This site on Dephospho-CoA kinase domain containing, isoform CRA_c, from Amniota, mixes oily methionine and phenylalanine side chains with charged lysines and arginines. A binder has to cover the former without stranding the latter away from water or an opposite charge.

Target sequence: MFLVGLTGGIASGKSSVIQVFQQLGCAVIDVDVIARHIVQPGCPAHRRIVEAFGTEVLLENGDINRKVLGDLIFNQPDRRQLLNSITHPEIRKEMMKETFKYFLRAGNVPTRLLVSTSF

Starting three-helix minibinder: QMSLKEYVLKFRDKFFEFVEEVKEKAENGEIRNSSDIDAVIKLGAKLFYSLFSSFSKEEIEKIILEAFKELEQ

The two are predicted to dock like this:
Amino acid sequence: MFLVGLTGGIASGKSSVIQVFQQLGCAVIDVDVIARHIVQPGCPAHRRIVEAFGTEVLLENGDINRKVLGDLIFNQPDRRQLLNSITHPEIRKEMMKETFKYFLRAGNVPTRLLVSTSF
Amino acid sequence: QMSLKEYVLKFRDKFFEFVEEVKEKAENGEIRNSSDIDAVIKLGAKLFYSLFSSFSKEEIEKIILEAFKELEQ
Repeated sequence: MFLVGLTGGIASGKSSVIQVFQQLGCAVIDVDVIARHIVQPGCPAHRRIVEAFGTEVLLENGDINRKVLGDLIFNQPDRRQLLNSITHPEIRKEMMKETFKYFLRAGNVPTRLLVSTSF
Repeated sequence: QMSLKEYVLKFRDKFFEFVEEVKEKAENGEIRNSSDIDAVIKLGAKLFYSLFSSFSKEEIEKIILEAFKELEQ
């Protein structure tokens, strides 16, 4: 069993590629899934995003409006760097937890690595 | 910054070190029951802090505890 992740957005056909790797016995860490989880209401990154970008980046239900936030950072390197500074520490913590769980669960040593990210 | 390949390989090596130290403590009777899980968590944080010094040992302790809890489910 291998630890494998993929880079790319949902629209890139990533789920079909993930399925092929999973059929080959690879474990997959999907950083895009992690990135969505760590920005949910109640998480530190959600609060910090609202503090940095205002409530205009929220949907009516309080979730991050990914389109609005994406538009705000489009071609804006300083804003993208700010968003990364908020989200990357939380992504790294979640990745460490998932990696620890993988080794505890399987006891396997991965021979192939692939990370999926939308950065 | 560390590449993902480098991250996983270094994590693997440190994880094996952690497992071996847990086994040694279990054989010595230093880990006997569920109340000793705190010792396992602190050992893990000590070992993994050398790779992840941007996190405090307490943050790594929390990560390890959460990993154990999620695997129970």

Nothing here has been assayed; every structure and binding effect is a model's prediction. All changes are made to the binder's current lead, initially the starting design.

## Variant 1

Q: Binder Phe52 touches target Met96, and binder Ile63 touches target Lys93, Met96 and Lys97. The binder's Lys5 and Lys10 have no steady partners. What does K5L+K10Y+F52P+I63L do?

A: It gives a far poorer predicted binder that cannot be placed reliably. Proline may distort the loop while removing an aromatic contact, but no change is isolated.

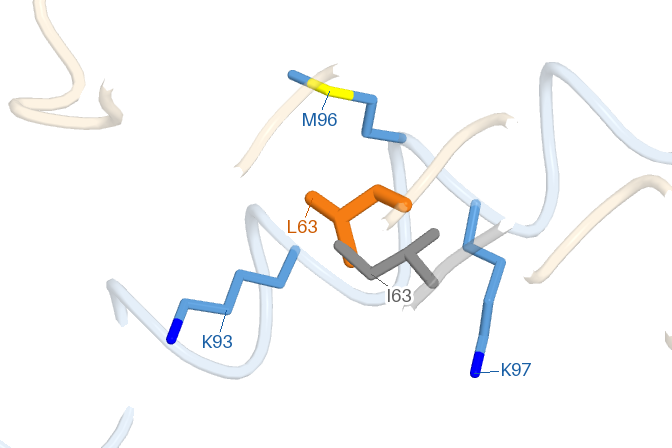
I63L beside target Lys93, Met96 and Lys97, with the old side chain gray, the new orange and the target blue. Here and below, any dashes link polar atoms that lie close in one sampled model; a bond that most other predictions lack is treated as absent in the text.

## Variant 2

Q: In binder helix 1, Lys5 and Val19 lack steady contacts, while Leu4 rests on target Val115. How does L4I+K5H+V19H fare?

A: This better predicted binder becomes the current lead. The pose shifts: Ile4 keeps target Val115, His5 meets target Leu3, and His19 grazes target Asn108. The added packing may help.

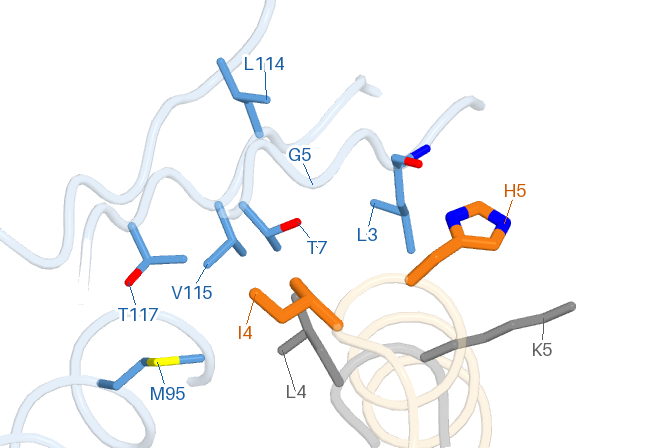
L4I+K5H near target Leu3, Met95, Val115 and Thr117.

## Variant 3

Q: Binder Phe18, Ile60 and Ala67 touch target Phe100, Met96 and Lys101 respectively; binder Leu9 has no steady partner. What follows from L9E+F18L+I60M+A67G?

A: A far poorer predicted binder results, without a dependable pose. Losing a ring and putting flexible glycine in helix 3 are plausible causes.

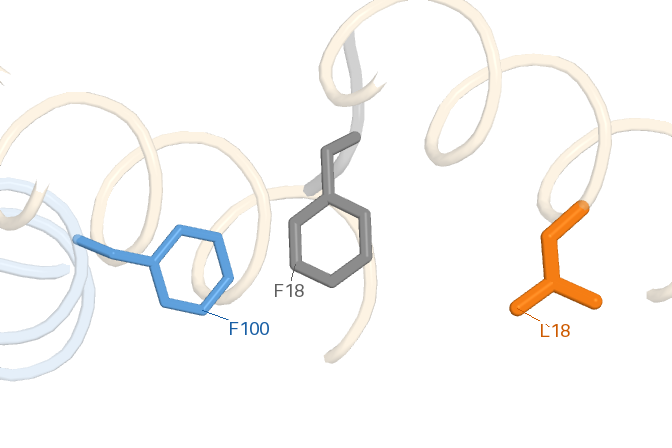
F18L, overlaid on the earlier pose, beside target Phe100.

## Variant 4

Q: Val40, in binder helix 2, makes no steady target contact. Does V40I matter?

A: Yes, the variant is a far poorer predicted binder. Ile40 also lacks a partner. Binder Val8 gains target Val115, and binder Glu59 loses its salt bridge to target Lys93, but these differences hardly explain so large a drop.

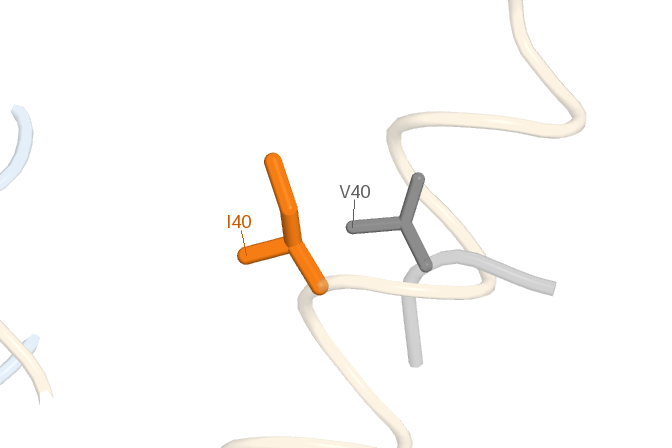
V40I, with no target residue near enough to draw.

## Variant 5

Q: Arg12, in binder helix 1, lies against target Met1 and Phe103. What about R12L?

A: It is a far poorer predicted binder, with no reliable placement. Shorter, uncharged leucine may fail to replace arginine's contacts in this setting.

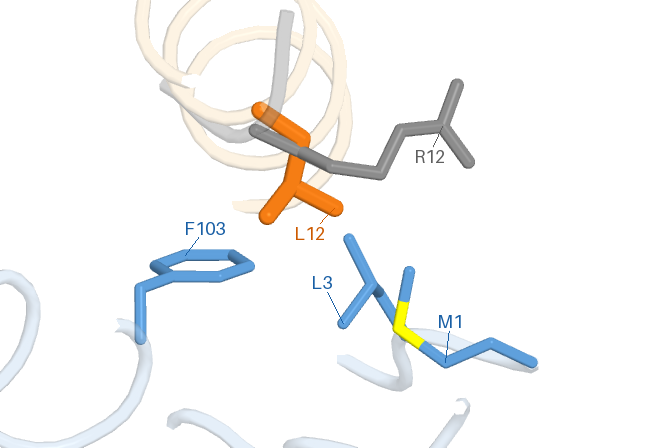
R12L, overlaid on the earlier pose, near target Met1, Leu3 and Phe103.

## Variant 6

Q: Binder Arg12 touches target Met1 and Phe103, binder Phe68 touches target Phe100 and Leu104, and binder Val40 and Leu47 lack steady contacts. How does R12L+V40I+L47Y+F68Y fare?

A: It is a better predicted binder and takes over as the current lead. In a shifted pose, Leu12 meets target Val115, Ile40 meets target Phe100 and Phe103, and Tyr68 keeps target Leu104; Tyr47 has no steady partner. Binder Ile4 moves to target His88 and Ile91. Two changes that hurt separately are thus carried forward, perhaps because the new pose gives them nonpolar partners.

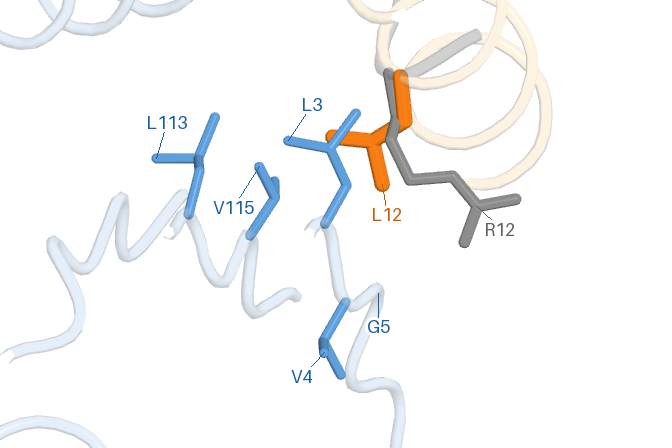
R12L near target Leu3, Leu113 and Val115, with the old binder overlaid on the new pose.

## Variant 7

Q: Phe16, in binder helix 1, covers target Met1 and Leu3. What does F16M do?

A: Predicted binding is about the same, and Phe16 stays. Methionine keeps both partners, suggesting that the ring is dispensable. Binder Met2 and His19 lose hydrogen bonds to target Arg92 and Thr111 respectively.

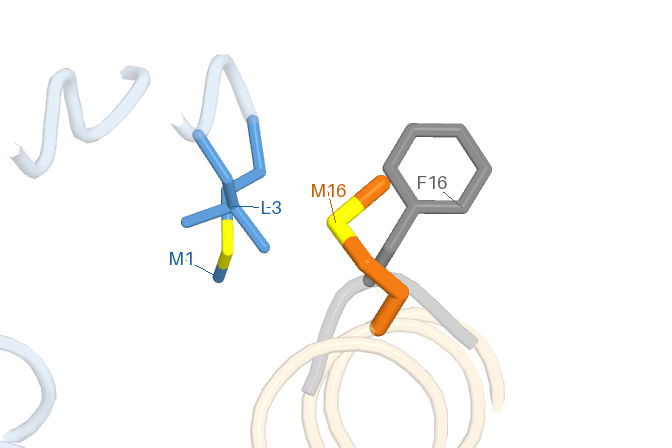
F16M beside target Met1 and Leu3.

## Variant 8

Q: Tyr68, in binder helix 3, rests on target Leu104. What happens when Y68F removes its hydroxyl?

A: The reversal is a poorer predicted binder, so tyrosine contributes in this background. Phenylalanine still reaches target Leu104. Binder His19 loses its hydrogen bond, but F16M tolerates that loss, leaving the reason unclear.

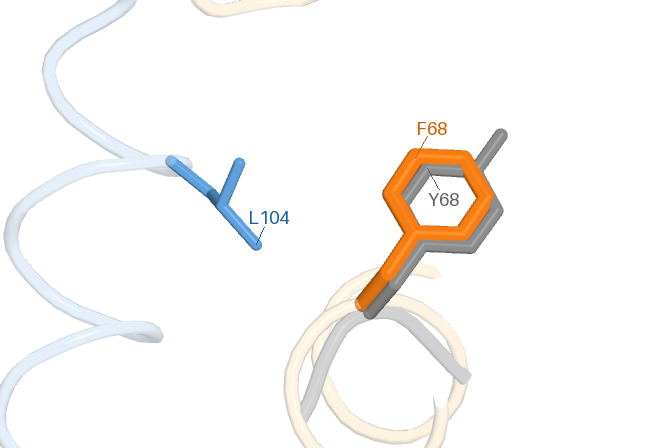
Y68F beside target Leu104.

## Variant 9

Q: Binder Phe15 touches target Thr99 and Phe103, Phe16 touches target Met1 and Leu3, Ser35 grazes target Leu104 and Gly107, and Phe55 meets target Lys93. What comes of F15D+F16L+S35D+F55W?

A: The outcome is a far poorer predicted binder. Asp15 and Leu16 only skim the target, Asp35 loses contact, and Trp55 keeps target Lys93. A short, charged aspartate at position 15 probably suits this largely nonpolar patch badly.

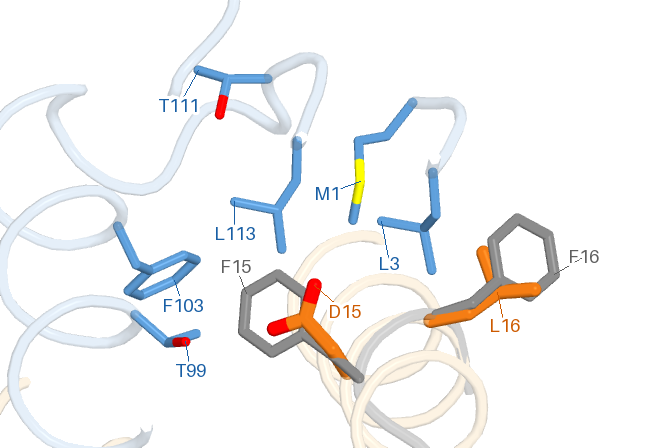
F15D+F16L near target Met1, Leu3, Thr99 and Phe103.

## Variant 10

Q: Glu70, in binder helix 3, forms salt bridges with target Lys97 and Lys101, near the target's like-charged Glu98. Does E70D alter things?

A: It is a comparable predicted binder, and Glu70 stays. Aspartate keeps both bridges, so charge seems to matter more than length.

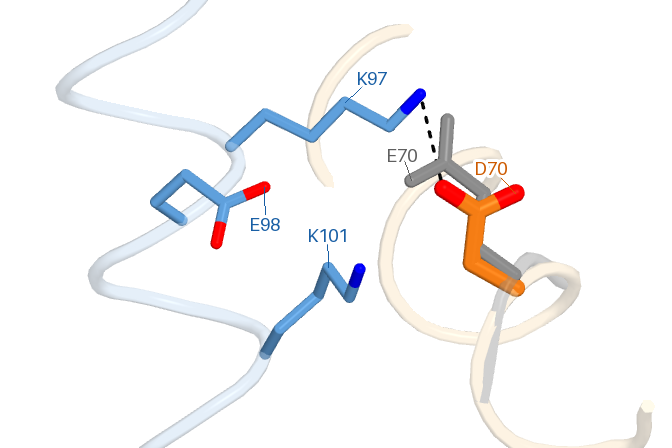
E70D beside target Lys97, Glu98 and Lys101.

## Variant 11

Q: Phe15, in binder helix 1, sits against target Thr99 and Phe103. How does F15R fare?

A: Arginine makes a poorer predicted binder. It touches target Phe103 and hydrogen-bonds to the backbone of target Tyr102, Phe103 and Arg105, but the pose shifts and binder Ile4 leaves target His88 and Ile91. The polar gains apparently do not repay the lost packing.

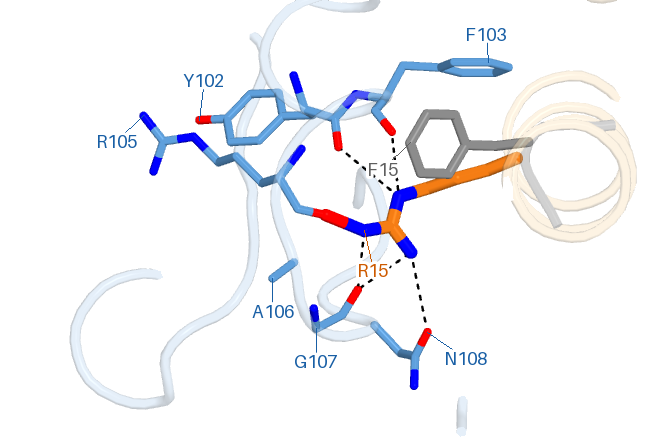
F15R near target Tyr102, Phe103 and Arg105, with the old binder overlaid on the new pose.

## Variant 12

Q: In binder helix 2, Ile37 meets target Leu104 and Phe48 meets target Met96 and Phe100. Binder Phe52 touches target Arg92 and Met96. What does I37W+F48I+F52V do?

A: It yields a far poorer predicted binder. Ile48 keeps its partners, but Trp37 only brushes target Leu104 and Val52 loses contact. Thinner cover over target Met96 may contribute.

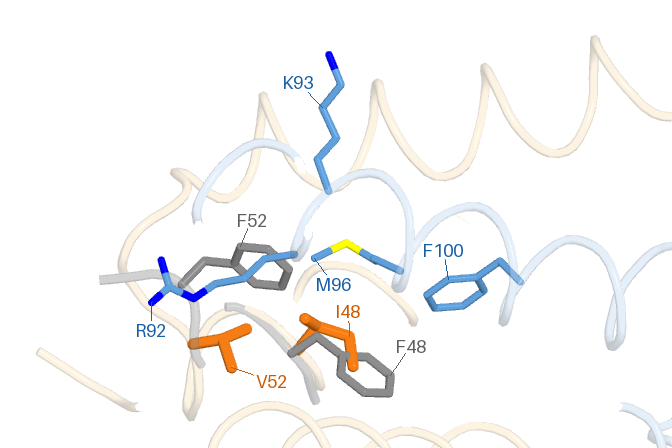
F48I+F52V near target Arg92, Lys93, Met96 and Phe100.

## Variant 13

Q: Phe55, in a binder loop, leans on target Lys93. What follows from F55D?

A: A better predicted binder emerges and becomes the current lead. Asp55 has no steady target contact, while binder Phe52 picks up target Lys93. Aspartate may suit an exposed loop near positive charges, although no salt bridge appears.

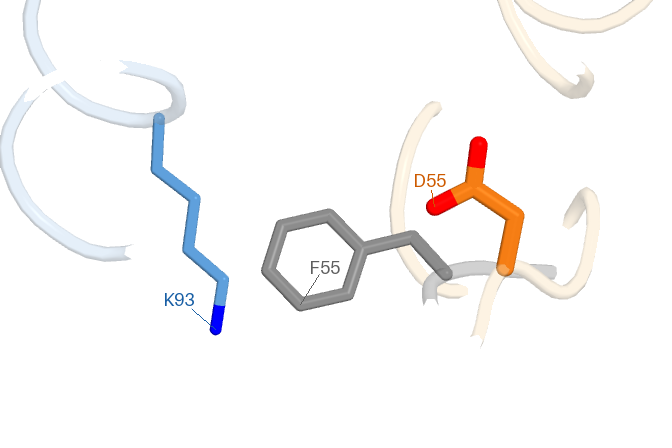
F55D near target Lys93.

## Variant 14

Q: Binder Phe11 touches target Met95, Met96 and Thr99; binder Phe52 touches target Arg92, Lys93 and Met96; binder Glu59 has no steady partner. What about F11W+F52L+E59D?

A: This is a far poorer predicted binder. Trp11 loses target Met95, Leu52 keeps its partners, and Asp59 remains free. The larger ring may fit badly, since other helix 1 contacts rearrange too.

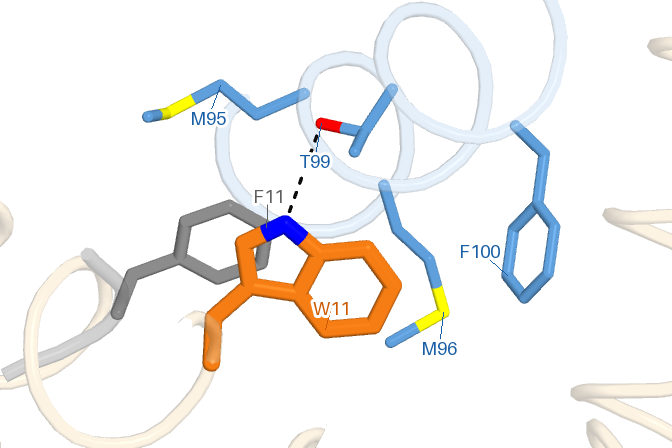
F11W near target Met95, Met96, Thr99 and Phe100.

## Variant 15

Q: Binder Gln1 grazes target Gln81 and Ser85, while binder Phe11 and Phe52 share target Met96 among their partners. How does Q1L+F11Q+F52A fare?

A: The variant is a far poorer predicted binder. Leu1 makes no steady contact, Gln11 touches target Met95 and hydrogen-bonds to target Thr99, and Ala52 scarcely reaches target Arg92. Removing both rings from target Met96 is a likely cost.

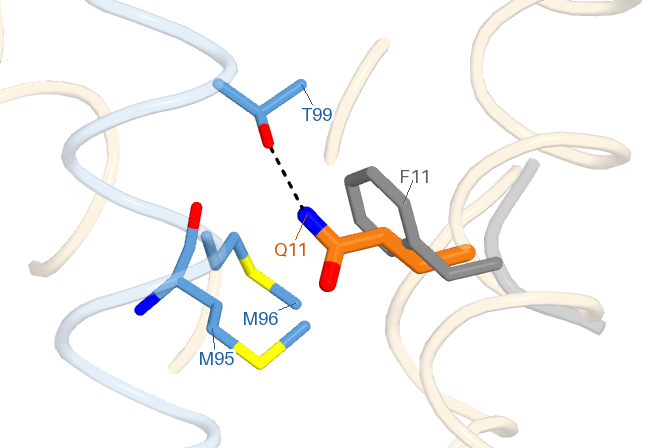
F11Q near target Met95, Met96 and Thr99.

## Variant 16

Q: Binder Phe18 covers target Phe100 and Phe103, Asn33 grazes target Asn108, Ile37 meets target Leu104, and Leu71 touches target Lys101, Leu104 and Arg105. What does F18Q+N33Q+I37V+L71S do?

A: It produces a far poorer predicted binder with no trustworthy pose. Polar side chains at 18 and 71 probably sacrifice nonpolar packing, though the effects cannot be separated.

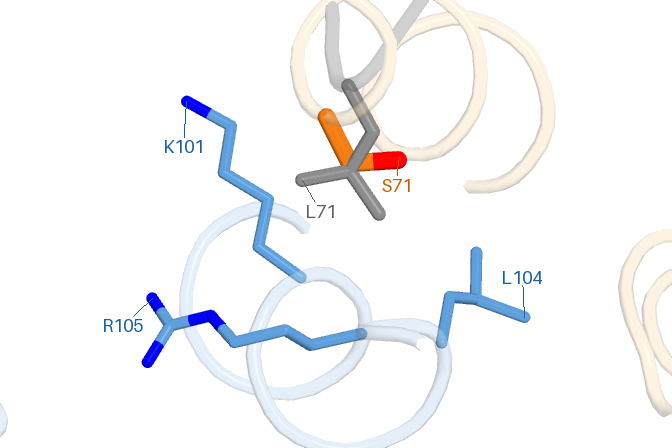
L71S near target Lys101, Leu104 and Arg105.

## Variant 17

Q: Glu66, in binder helix 3, just brushes target Lys97. Does E66D matter?

A: Predicted binding is essentially unchanged, and Glu66 stays. Aspartate makes the same glancing contact, suggesting a peripheral position.

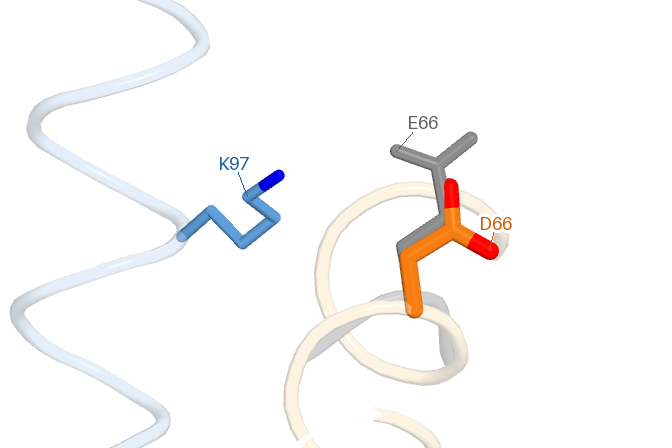
E66D near target Lys97.

## What this target wants

The best design is variant 13, a far better predicted binder than the start, carrying L4I+K5H+R12L+V19H+V40I+L47Y+F55D+F68Y.

Final sequence: QMSIHEYVLKFLDKFFEFHEEVKEKAENGEIRNSSDIDAIIKLGAKYFYSLFSSDSKEEIEKIILEAYKELEQ

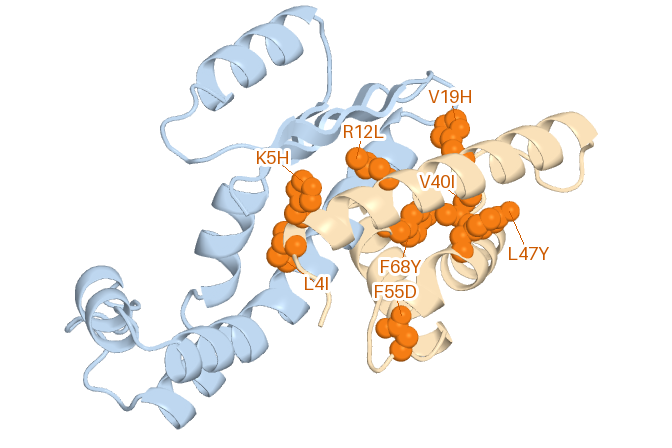
The final complex, with the target pale blue, the binder pale orange and side chains that differ from the start as orange spheres.

The predictions favor broad nonpolar cover of the target helix bearing Met95, Met96, Phe100, Phe103 and Leu104. Binder phenylalanines 11, 15, 18, 48 and 52 supply much of it, supported by isoleucines 37, 40, 60, 63 and 64 and by Leu71, although most are changed only in groups and Ile64 never. Elsewhere on the binder, they favor tyrosine over phenylalanine at 68 and aspartate over phenylalanine at 55. They accept methionine at 16, and either acid at 70 facing target Lys97 and Lys101.

They disfavor charge at binder position 15 and combinations that shrink, enlarge or add polarity to the central rings. Binder Leu12 and Ile40 are favored only within a combination that shifts the pose, so each side chain is best judged in the arrangement it will occupy.